Biochemist: What surface does this minibinder cover on its target, an HTH hxlR-type domain-containing protein?

The target sequence is: MEIHYKDKVYFSGKDLALSAIGGRWKIAVIWCLLHDSPLRLSEIQKKLPQANQRMLIRQLRELEEDKIVTRYVYPVVPPKVEYELSEIGLQLEPVVTSICDWGDEFSVFVEKEANKAPGE

The starting binder, 83 residues long, is: GKREFARRVREYTAQMDEIRREHERARAALSDPDTHREARKLHQKIILLLLRLIRGEHMPDAKRKAAERELERLIREYRAAVQ

Predicted starting complex, target first:
């Protein structure tokens, strides 16, 4: 199977999906927008205080280029920029929910591994 | 069965298309997003709920009917908010 998108060729749906949402913080941004939308950059930053702002801007740009996020610029003074999920982006709800649920289970495993005696 | 679910999916899709068109008109009238922020939140909740129903071939009837009642409530609130 060949999928042609933005002058690239992908050989599976999973390859395309990882290209679109597999970047650092992309899942976290999508999660924020699923639960509280629309949001401004400052509101996303408040929800993700560990993330560098330049990194968030880049993630949002990439998600917008893949049409997963929609960026709106409103003609008010001062101009307001907001982000929300596109229609295809909203279809990610079960995917993101499943990743988060598994991450919660995995955190229990990780804590058990961290509490083991070192090295032996 | 599958035929009944397929009929419901067509109905949910039609509702989604209708509310999408309503929201496009409401957004086109906006000059300040803060004045319609609640309507935009309601719109996303409506779309998410419709998508869950479209995926819900094996959803228990009680859960599905509760979701359909919630959908009706959200649509009423959305329409009131965009007046």
């Amino acid at each position: 199977m060949e999928i042609h998108y933005k002058d690239k060729v992908y050989f599976s749906g999973k390859d395309l999906a990882l290209s679109a949402i597999g970047g650092r913080w992309k899942i976290a941004v999508i999660w924020c927008l699923l639960h509280d939308s629309p949001l401004r950059l400052s509101e996303i930053q408040k929800k993700l205080p560990q993330a560098n702002q330049r990194m968030l801007i880049r993630q949002l740009r990439e998600l917008e280029e893949d049409k997963i996020v929609t960026r709106y610029v409103y003609p008010v003074v001062p101009p307001k920029v907001e982000y929300e999920l596109s229609e295809i982006g909203l279809q990610l709800e079960p995917v993101v929910t499943s990743i988060c649920d598994w991450g919660d289970e995995f955190s229990v495993f990780v804590e058990k591994e961290a509490n083991k005696a070192p090295g032996e | 069965g599958k035929r009944e679910f397929a009929r419901r999916v067509r109905e949910y899709t039609a509702q989604m298309d209708e509310i999408r068109r309503e929201h496009e008109r409401a957004r086109a009238a906006l000059s300040d997003p803060d004045t319609h922020r609640e309507a935009r939140k309601l719109h996303q909740k409506i779309i998410l709920l419709l998508l869950r129903l479209i995926r819900g071939e094996h959803m228990p009837d009680a859960k599905r009917k509760a979701a359909e009642r919630e959908l009706e409530r959200l649509i009423r609130e959305y329409r009131a908010a965009v007046q």

Structural biologist: It covers a patch of helices, strands and loops where acidic side chains lie among leucines, prolines and tyrosines, mostly using its second helix. All the structures and binding effects here are computed, and none is measured.

Biochemist: Call the best design so far the parent. Does Lys41Leu, in the binder's second helix, make the association less stable?

Structural biologist: Yes, it is predicted to be less stable. Lys41 forms a salt bridge with target Asp36, whereas leucine only grazes target Ser37. Binder Arg52 also loses its bridge to target Glu93. The missing charge pairs probably explain the decline.

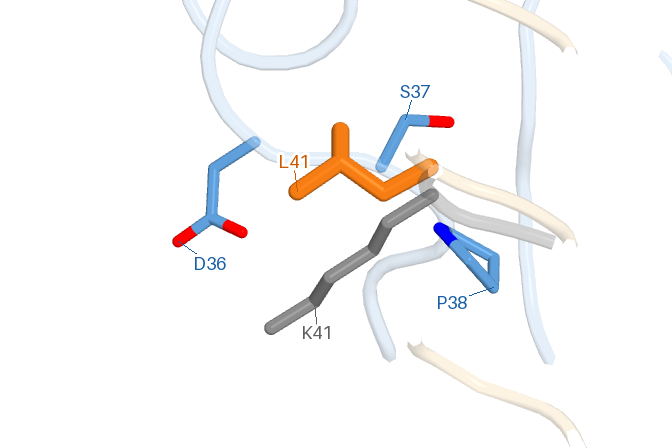
Lys41Leu is shown near target Asp36, Ser37 and Pro38, with the old side chain gray, the new one orange and target residues blue. Each close-up shows one of several predicted models, with close polar atoms joined by dashes; some don't hold up in repeat predictions, and the text doesn't count them.

Biochemist: Does Lys41Ile with Arg52Val weaken the interaction?

Structural biologist: Yes, the modelled interaction weakens. Isoleucine rests against target Pro38 and valine scarcely reaches target Glu93, so both salt bridges go. Contacts shift elsewhere too, including lost bridges from binder Arg27 and Asp34. Neither swap can be blamed alone.

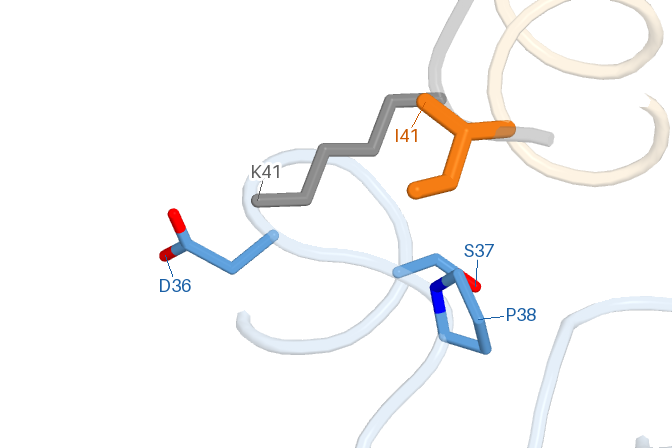
Lys41Ile is shown with target Asp36, Ser37 and Pro38.

Biochemist: Up, down or flat: binding after Leu48Phe?

Structural biologist: Sharply down, in the prediction. Leu48, on the second helix, lies against target Leu90 and Glu93. The mutant cannot be placed reliably on the target, so it is only an inference that the ring is too bulky.

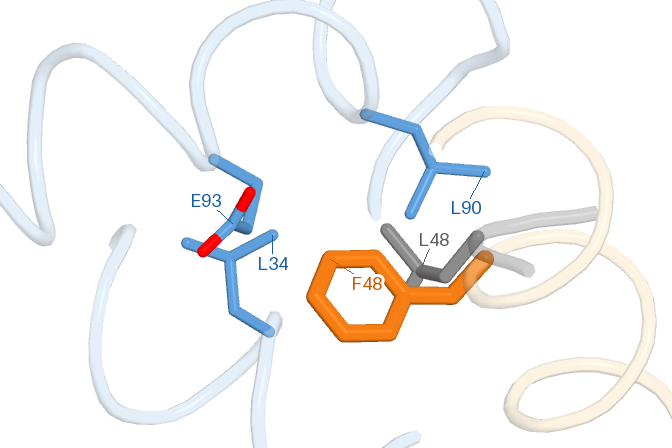
Leu48Phe is shown with target Leu34, Leu90 and Glu93.

Biochemist: Would Arg37Trp make the binder better?

Structural biologist: Probably not; its predicted binding is worse. Arg37, early in the second helix, hydrogen-bonds to the backbone of target Pro38 and pairs with target Glu43. Tryptophan lacks the charge and finds no lasting contact.

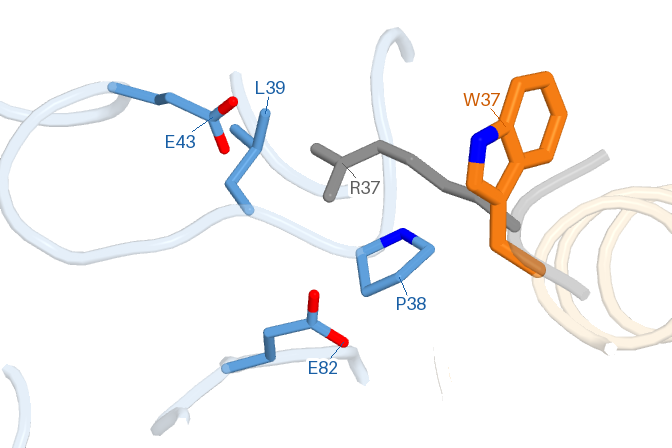
Arg37Trp is shown with target Pro38, Leu39, Glu43 and Glu82.

Biochemist: What is the predicted consequence of Gln44Arg?

Structural biologist: Improvement. Gln44, midway along the second helix, hydrogen-bonds to the target's Ser37 and Leu33 and Leu34 backbone, and touches its Leu90. Arginine keeps the Leu34 and Ser37 bonds, trading the rest for a bond to the Ser37 backbone and packing against target Asp36 and Ser37. Its long, positive side chain offers several hydrogen-bond donors, which plausibly suits these backbone oxygens beside an aspartate. Elsewhere, binder His36 gains contacts with target Tyr72 and Tyr74, while binder Asp34 loses both a salt bridge and a like-charge contact. This mutant becomes the parent.

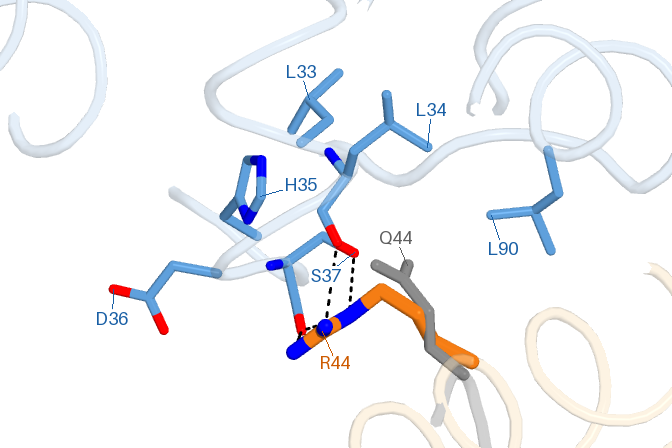
Gln44Arg is shown with target Leu33 through Ser37 and Leu90.

Biochemist: Does Arg27Thr with His36Leu make the association less stable?

Structural biologist: No, the computed association is more stable. In this parent, Arg27 on the first helix only brushes target Tyr72, as does threonine. On the second helix, Leu36 gives up histidine's contacts with Tyr72 but stays against target Tyr74, and binder Pro33 gains target Val76. A compact nonpolar residue may suit the Tyr74 ring, but the swaps' contributions cannot be separated. Both carry forward.

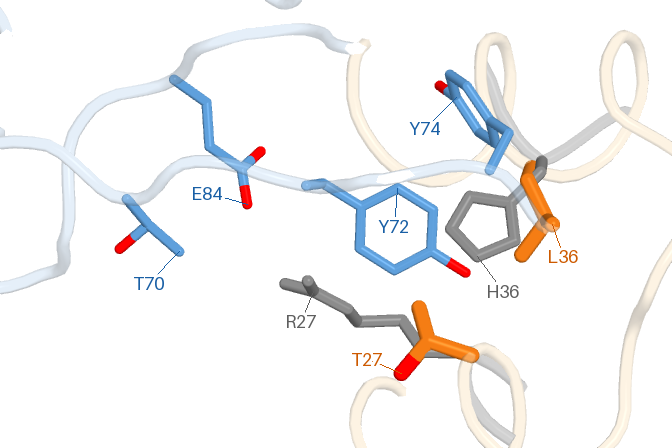
His36Leu and Arg27Thr are shown with target Thr70, Tyr72, Tyr74 and Glu84.

Biochemist: Does Arg37Ile with Arg40Val weaken the interaction?

Structural biologist: Yes, the predicted weakening is large. Between them, these binder arginines pair with the target's Glu43, Glu82 and Glu84 and hydrogen-bond to its Pro38 backbone and Tyr74. No trustworthy bound arrangement emerges for the mutant. Short, branched, uncharged side chains presumably cannot replace that network.

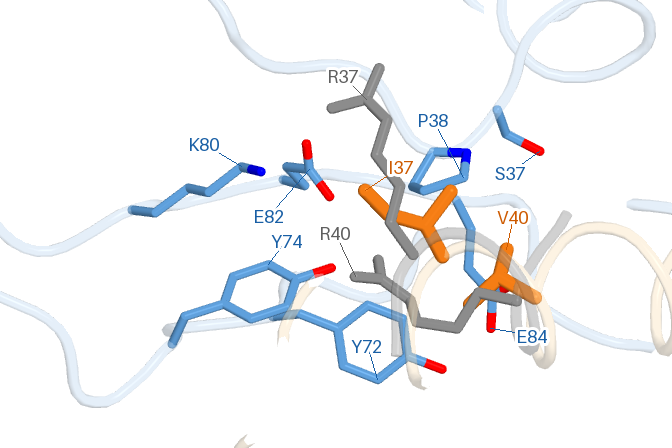
Arg37Ile and Arg40Val are shown with target residues including Pro38, Tyr74, Glu82 and Glu84.

Biochemist: Is binding up, down or flat after Leu51Phe?

Structural biologist: Flat, as modelled. Either side chain, late in the second helix, sits against target Leu90 and Gln91, so there seems to be room for a ring. Binder Arg40 loses its bonds to target Tyr74 and Glu82 with no evident net cost. The parent keeps leucine.

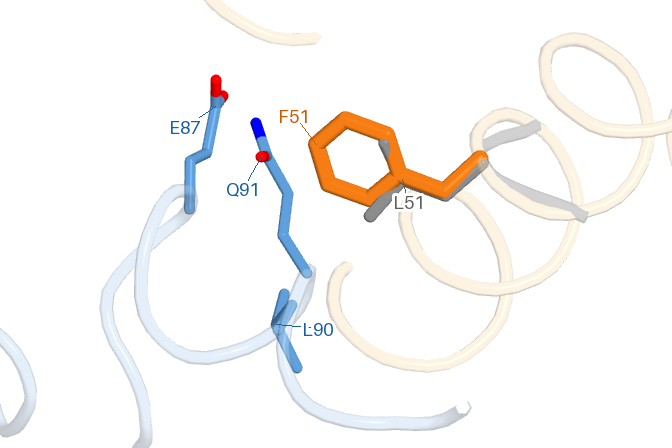
Leu51Phe is shown with target Glu87, Leu90 and Gln91.

Biochemist: Would Leu36Tyr make the binder better?

Structural biologist: Probably not; it is predicted to be far worse. Tyrosine touches target Tyr72 as well as leucine's partner Tyr74, while binder Arg44 loses a hydrogen bond that the parent makes to the target's His35 backbone. The ring might nudge the helix out of position, but the contacts hardly explain so large a drop.

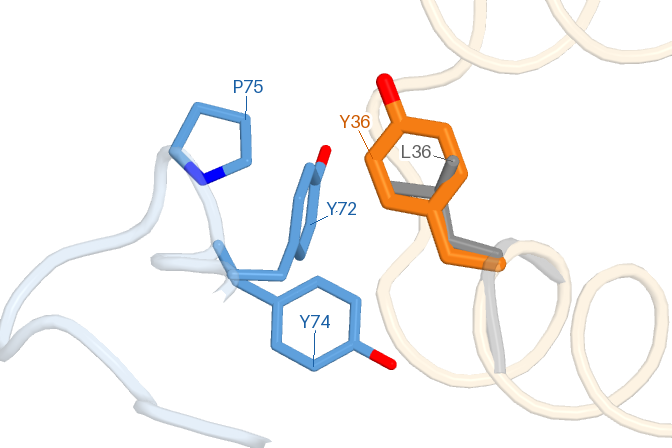
Leu36Tyr is shown with target Tyr72, Tyr74 and Pro75.

Biochemist: Give me a verdict on the expected effect of Ile47Met.

Structural biologist: Improvement. Isoleucine, on the second helix, contacts target Leu90; methionine keeps that contact and reaches target Glu87 too. Its longer, flexible chain probably fits more closely along the target helix. The swap joins the parent.

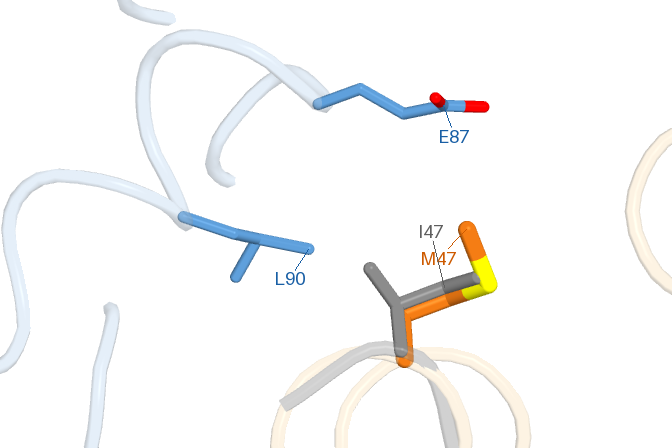
Ile47Met is shown with target Glu87 and Leu90.

Biochemist: Does Arg37His with Arg40Phe make the association less stable?

Structural biologist: No, predicted stability is about the same. The arginines' salt bridges disappear, but His37 touches target Pro38 and hydrogen-bonds to target Glu82. Phe40 keeps the packing against target Pro38, Tyr72 and Glu84 and adds Tyr74. These contacts may compensate, as may removing the repulsion between binder Arg37 and the target's own Arg40. The parent is unchanged.

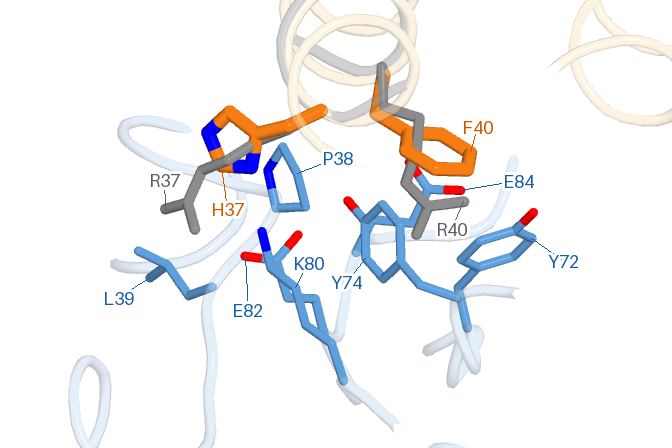
Arg37His and Arg40Phe are shown with target residues including Pro38, Tyr72, Tyr74, Glu82 and Glu84.

Biochemist: Does Leu48Tyr weaken the interaction?

Structural biologist: Yes, severely, according to the prediction. Tyrosine hydrogen-bonds to target Glu93 but loses leucine's contact with target Leu90, and binder Arg52 no longer pairs with Glu93. With phenylalanine also faring badly, this site appears unsuited to aromatic rings.

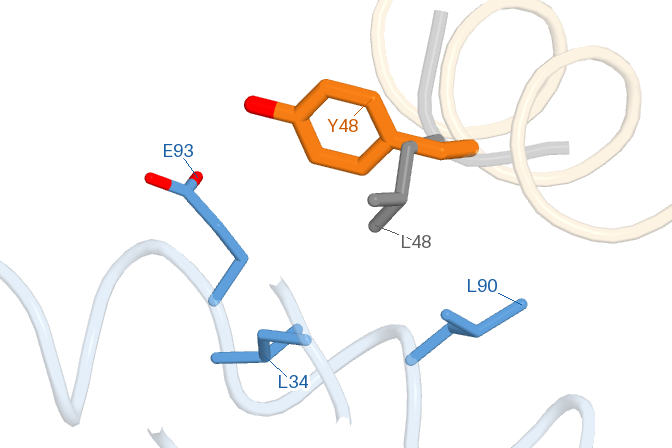
Leu48Tyr is shown with target Leu34, Leu90 and Glu93.

Biochemist: Up, down or flat after Arg40Pro in the binder?

Structural biologist: Predicted binding is far down. Proline retains target Pro38 but loses Tyr72 and the Glu84 salt bridge. Binder Leu36 also leaves target Tyr74, and binder Arg37 loses its bonds to target Pro38 and Glu43. Proline cannot donate a backbone hydrogen bond, so it probably distorts the helix and displaces its neighbours.

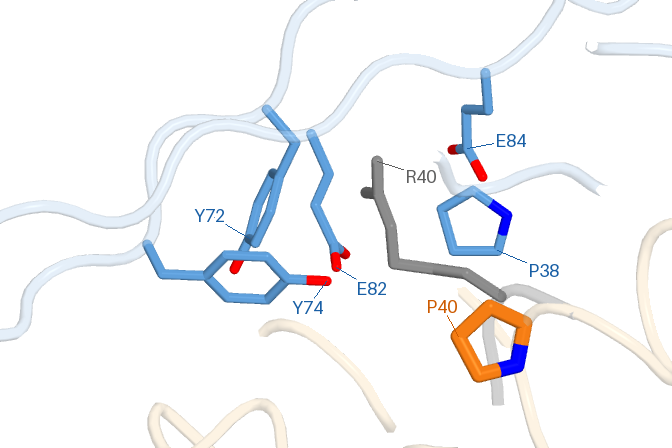
Arg40Pro is shown with target Pro38, Tyr72, Tyr74, Glu82 and Glu84.

Biochemist: Would Ser31Thr with Leu36Phe make the binder better?

Structural biologist: Probably not; the computed binding is worse. Ser31, in the binder's loop, skims target Pro75 and Val76, while threonine has no consistent partner. Phe36 adds target Tyr72 to Tyr74, as tyrosine does. Again a ring's extra contact comes without a gain, although either swap could be responsible.

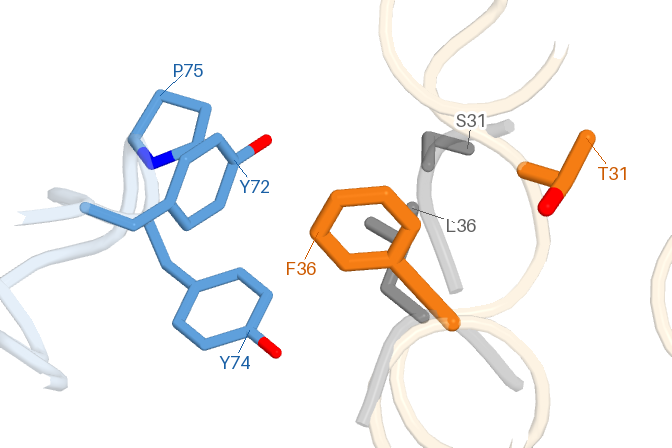
Leu36Phe and Ser31Thr are shown with target Tyr72, Tyr74 and Pro75.

Biochemist: What effect on binding is predicted for Arg10Ala?

Structural biologist: None. Neither residue at this first-helix position makes a persistent contact with the target, which probably explains the similar result. The parent keeps arginine.

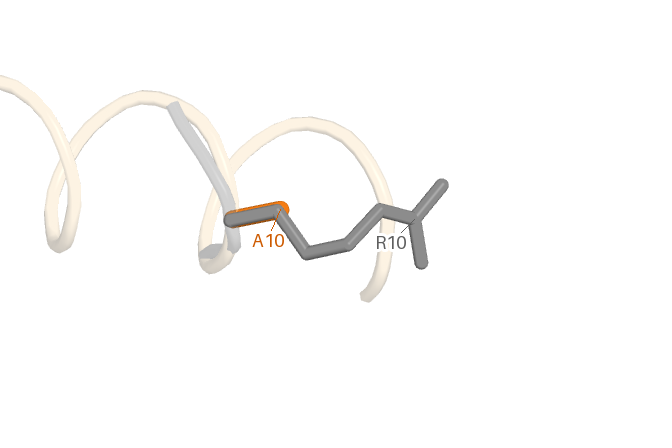
Arg10Ala is shown with no target residue near enough to draw.

Biochemist: Does Pro33Leu make the association less stable?

Structural biologist: No, modelled stability hardly changes. At the start of the second helix, both residues lean on target Tyr74 and Val76, so either nonpolar side chain seems adequate. Proline stays.

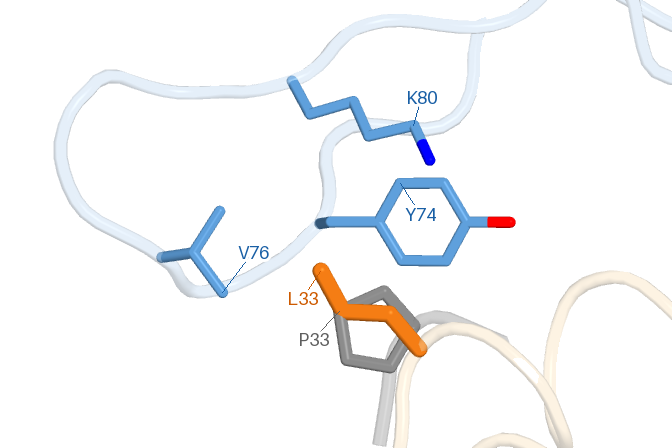
Pro33Leu is shown with target Tyr74, Val76 and Lys80.

Biochemist: Does Arg20Ala with Arg37Met weaken the interaction?

Structural biologist: Yes, it is expected to weaken greatly. Alanine removes the first helix's salt bridge and packing with target Glu87. Met37 only grazes target Pro38, Tyr74 and Glu82, without arginine's backbone hydrogen bond or bridges to target Glu43 and Glu82. Losing charge pairs at separate sites probably explains the drop, though each swap's share is unknown.

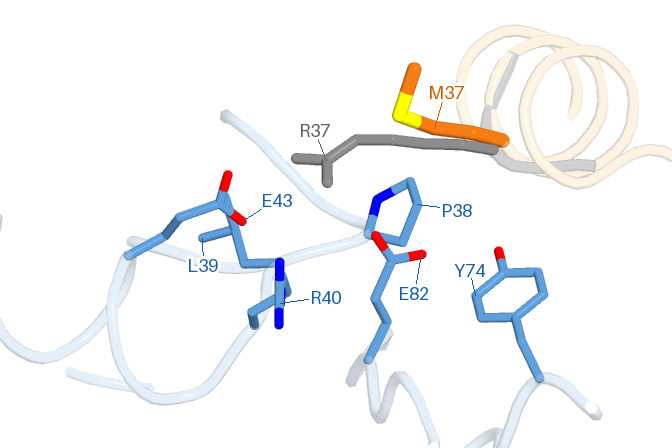
Arg37Met is shown with target residues including Pro38, Glu43, Tyr74 and Glu82.

Biochemist: Which design comes out best overall?

Structural biologist: The one carrying Arg27Thr, His36Leu, Gln44Arg and Ile47Met. It is predicted to bind far better than the start, with a confidently modelled interface.

Its sequence is: GKREFARRVREYTAQMDEIRREHERATAALSDPDTLREARKLHRKIMLLLLRLIRGEHMPDAKRKAAERELERLIREYRAAVQ

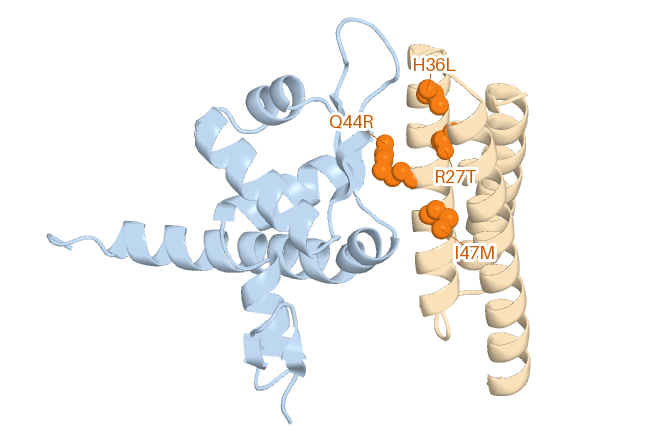
The whole final complex is shown with the target pale blue, the binder pale orange and side chains that differ from the start as orange spheres.

Biochemist: So what does this target want from a binder?

Structural biologist: The predictions favor a helix combining positive charges with well-sized nonpolar side chains. Binder position 44 favors arginine, bonding to the target's backbone from Leu34 to Ser37. Binder Arg20, Arg37, Arg40, Arg52 and Arg55 meet target glutamates, and lysine beats leucine at binder position 41. Histidine at 37 with phenylalanine at 40 is a comparable alternative to those two arginines.

For packing, they favor binder Met47 and Leu48 against target Leu90, with leucine or phenylalanine at 51. Against target Tyr74, they favor binder Leu36, with proline or leucine at 33. They argue against giving the binder phenylalanine or tyrosine at 48, tyrosine and possibly phenylalanine at 36, proline at 40, or nonpolar swaps that give up salt bridges for little contact in return.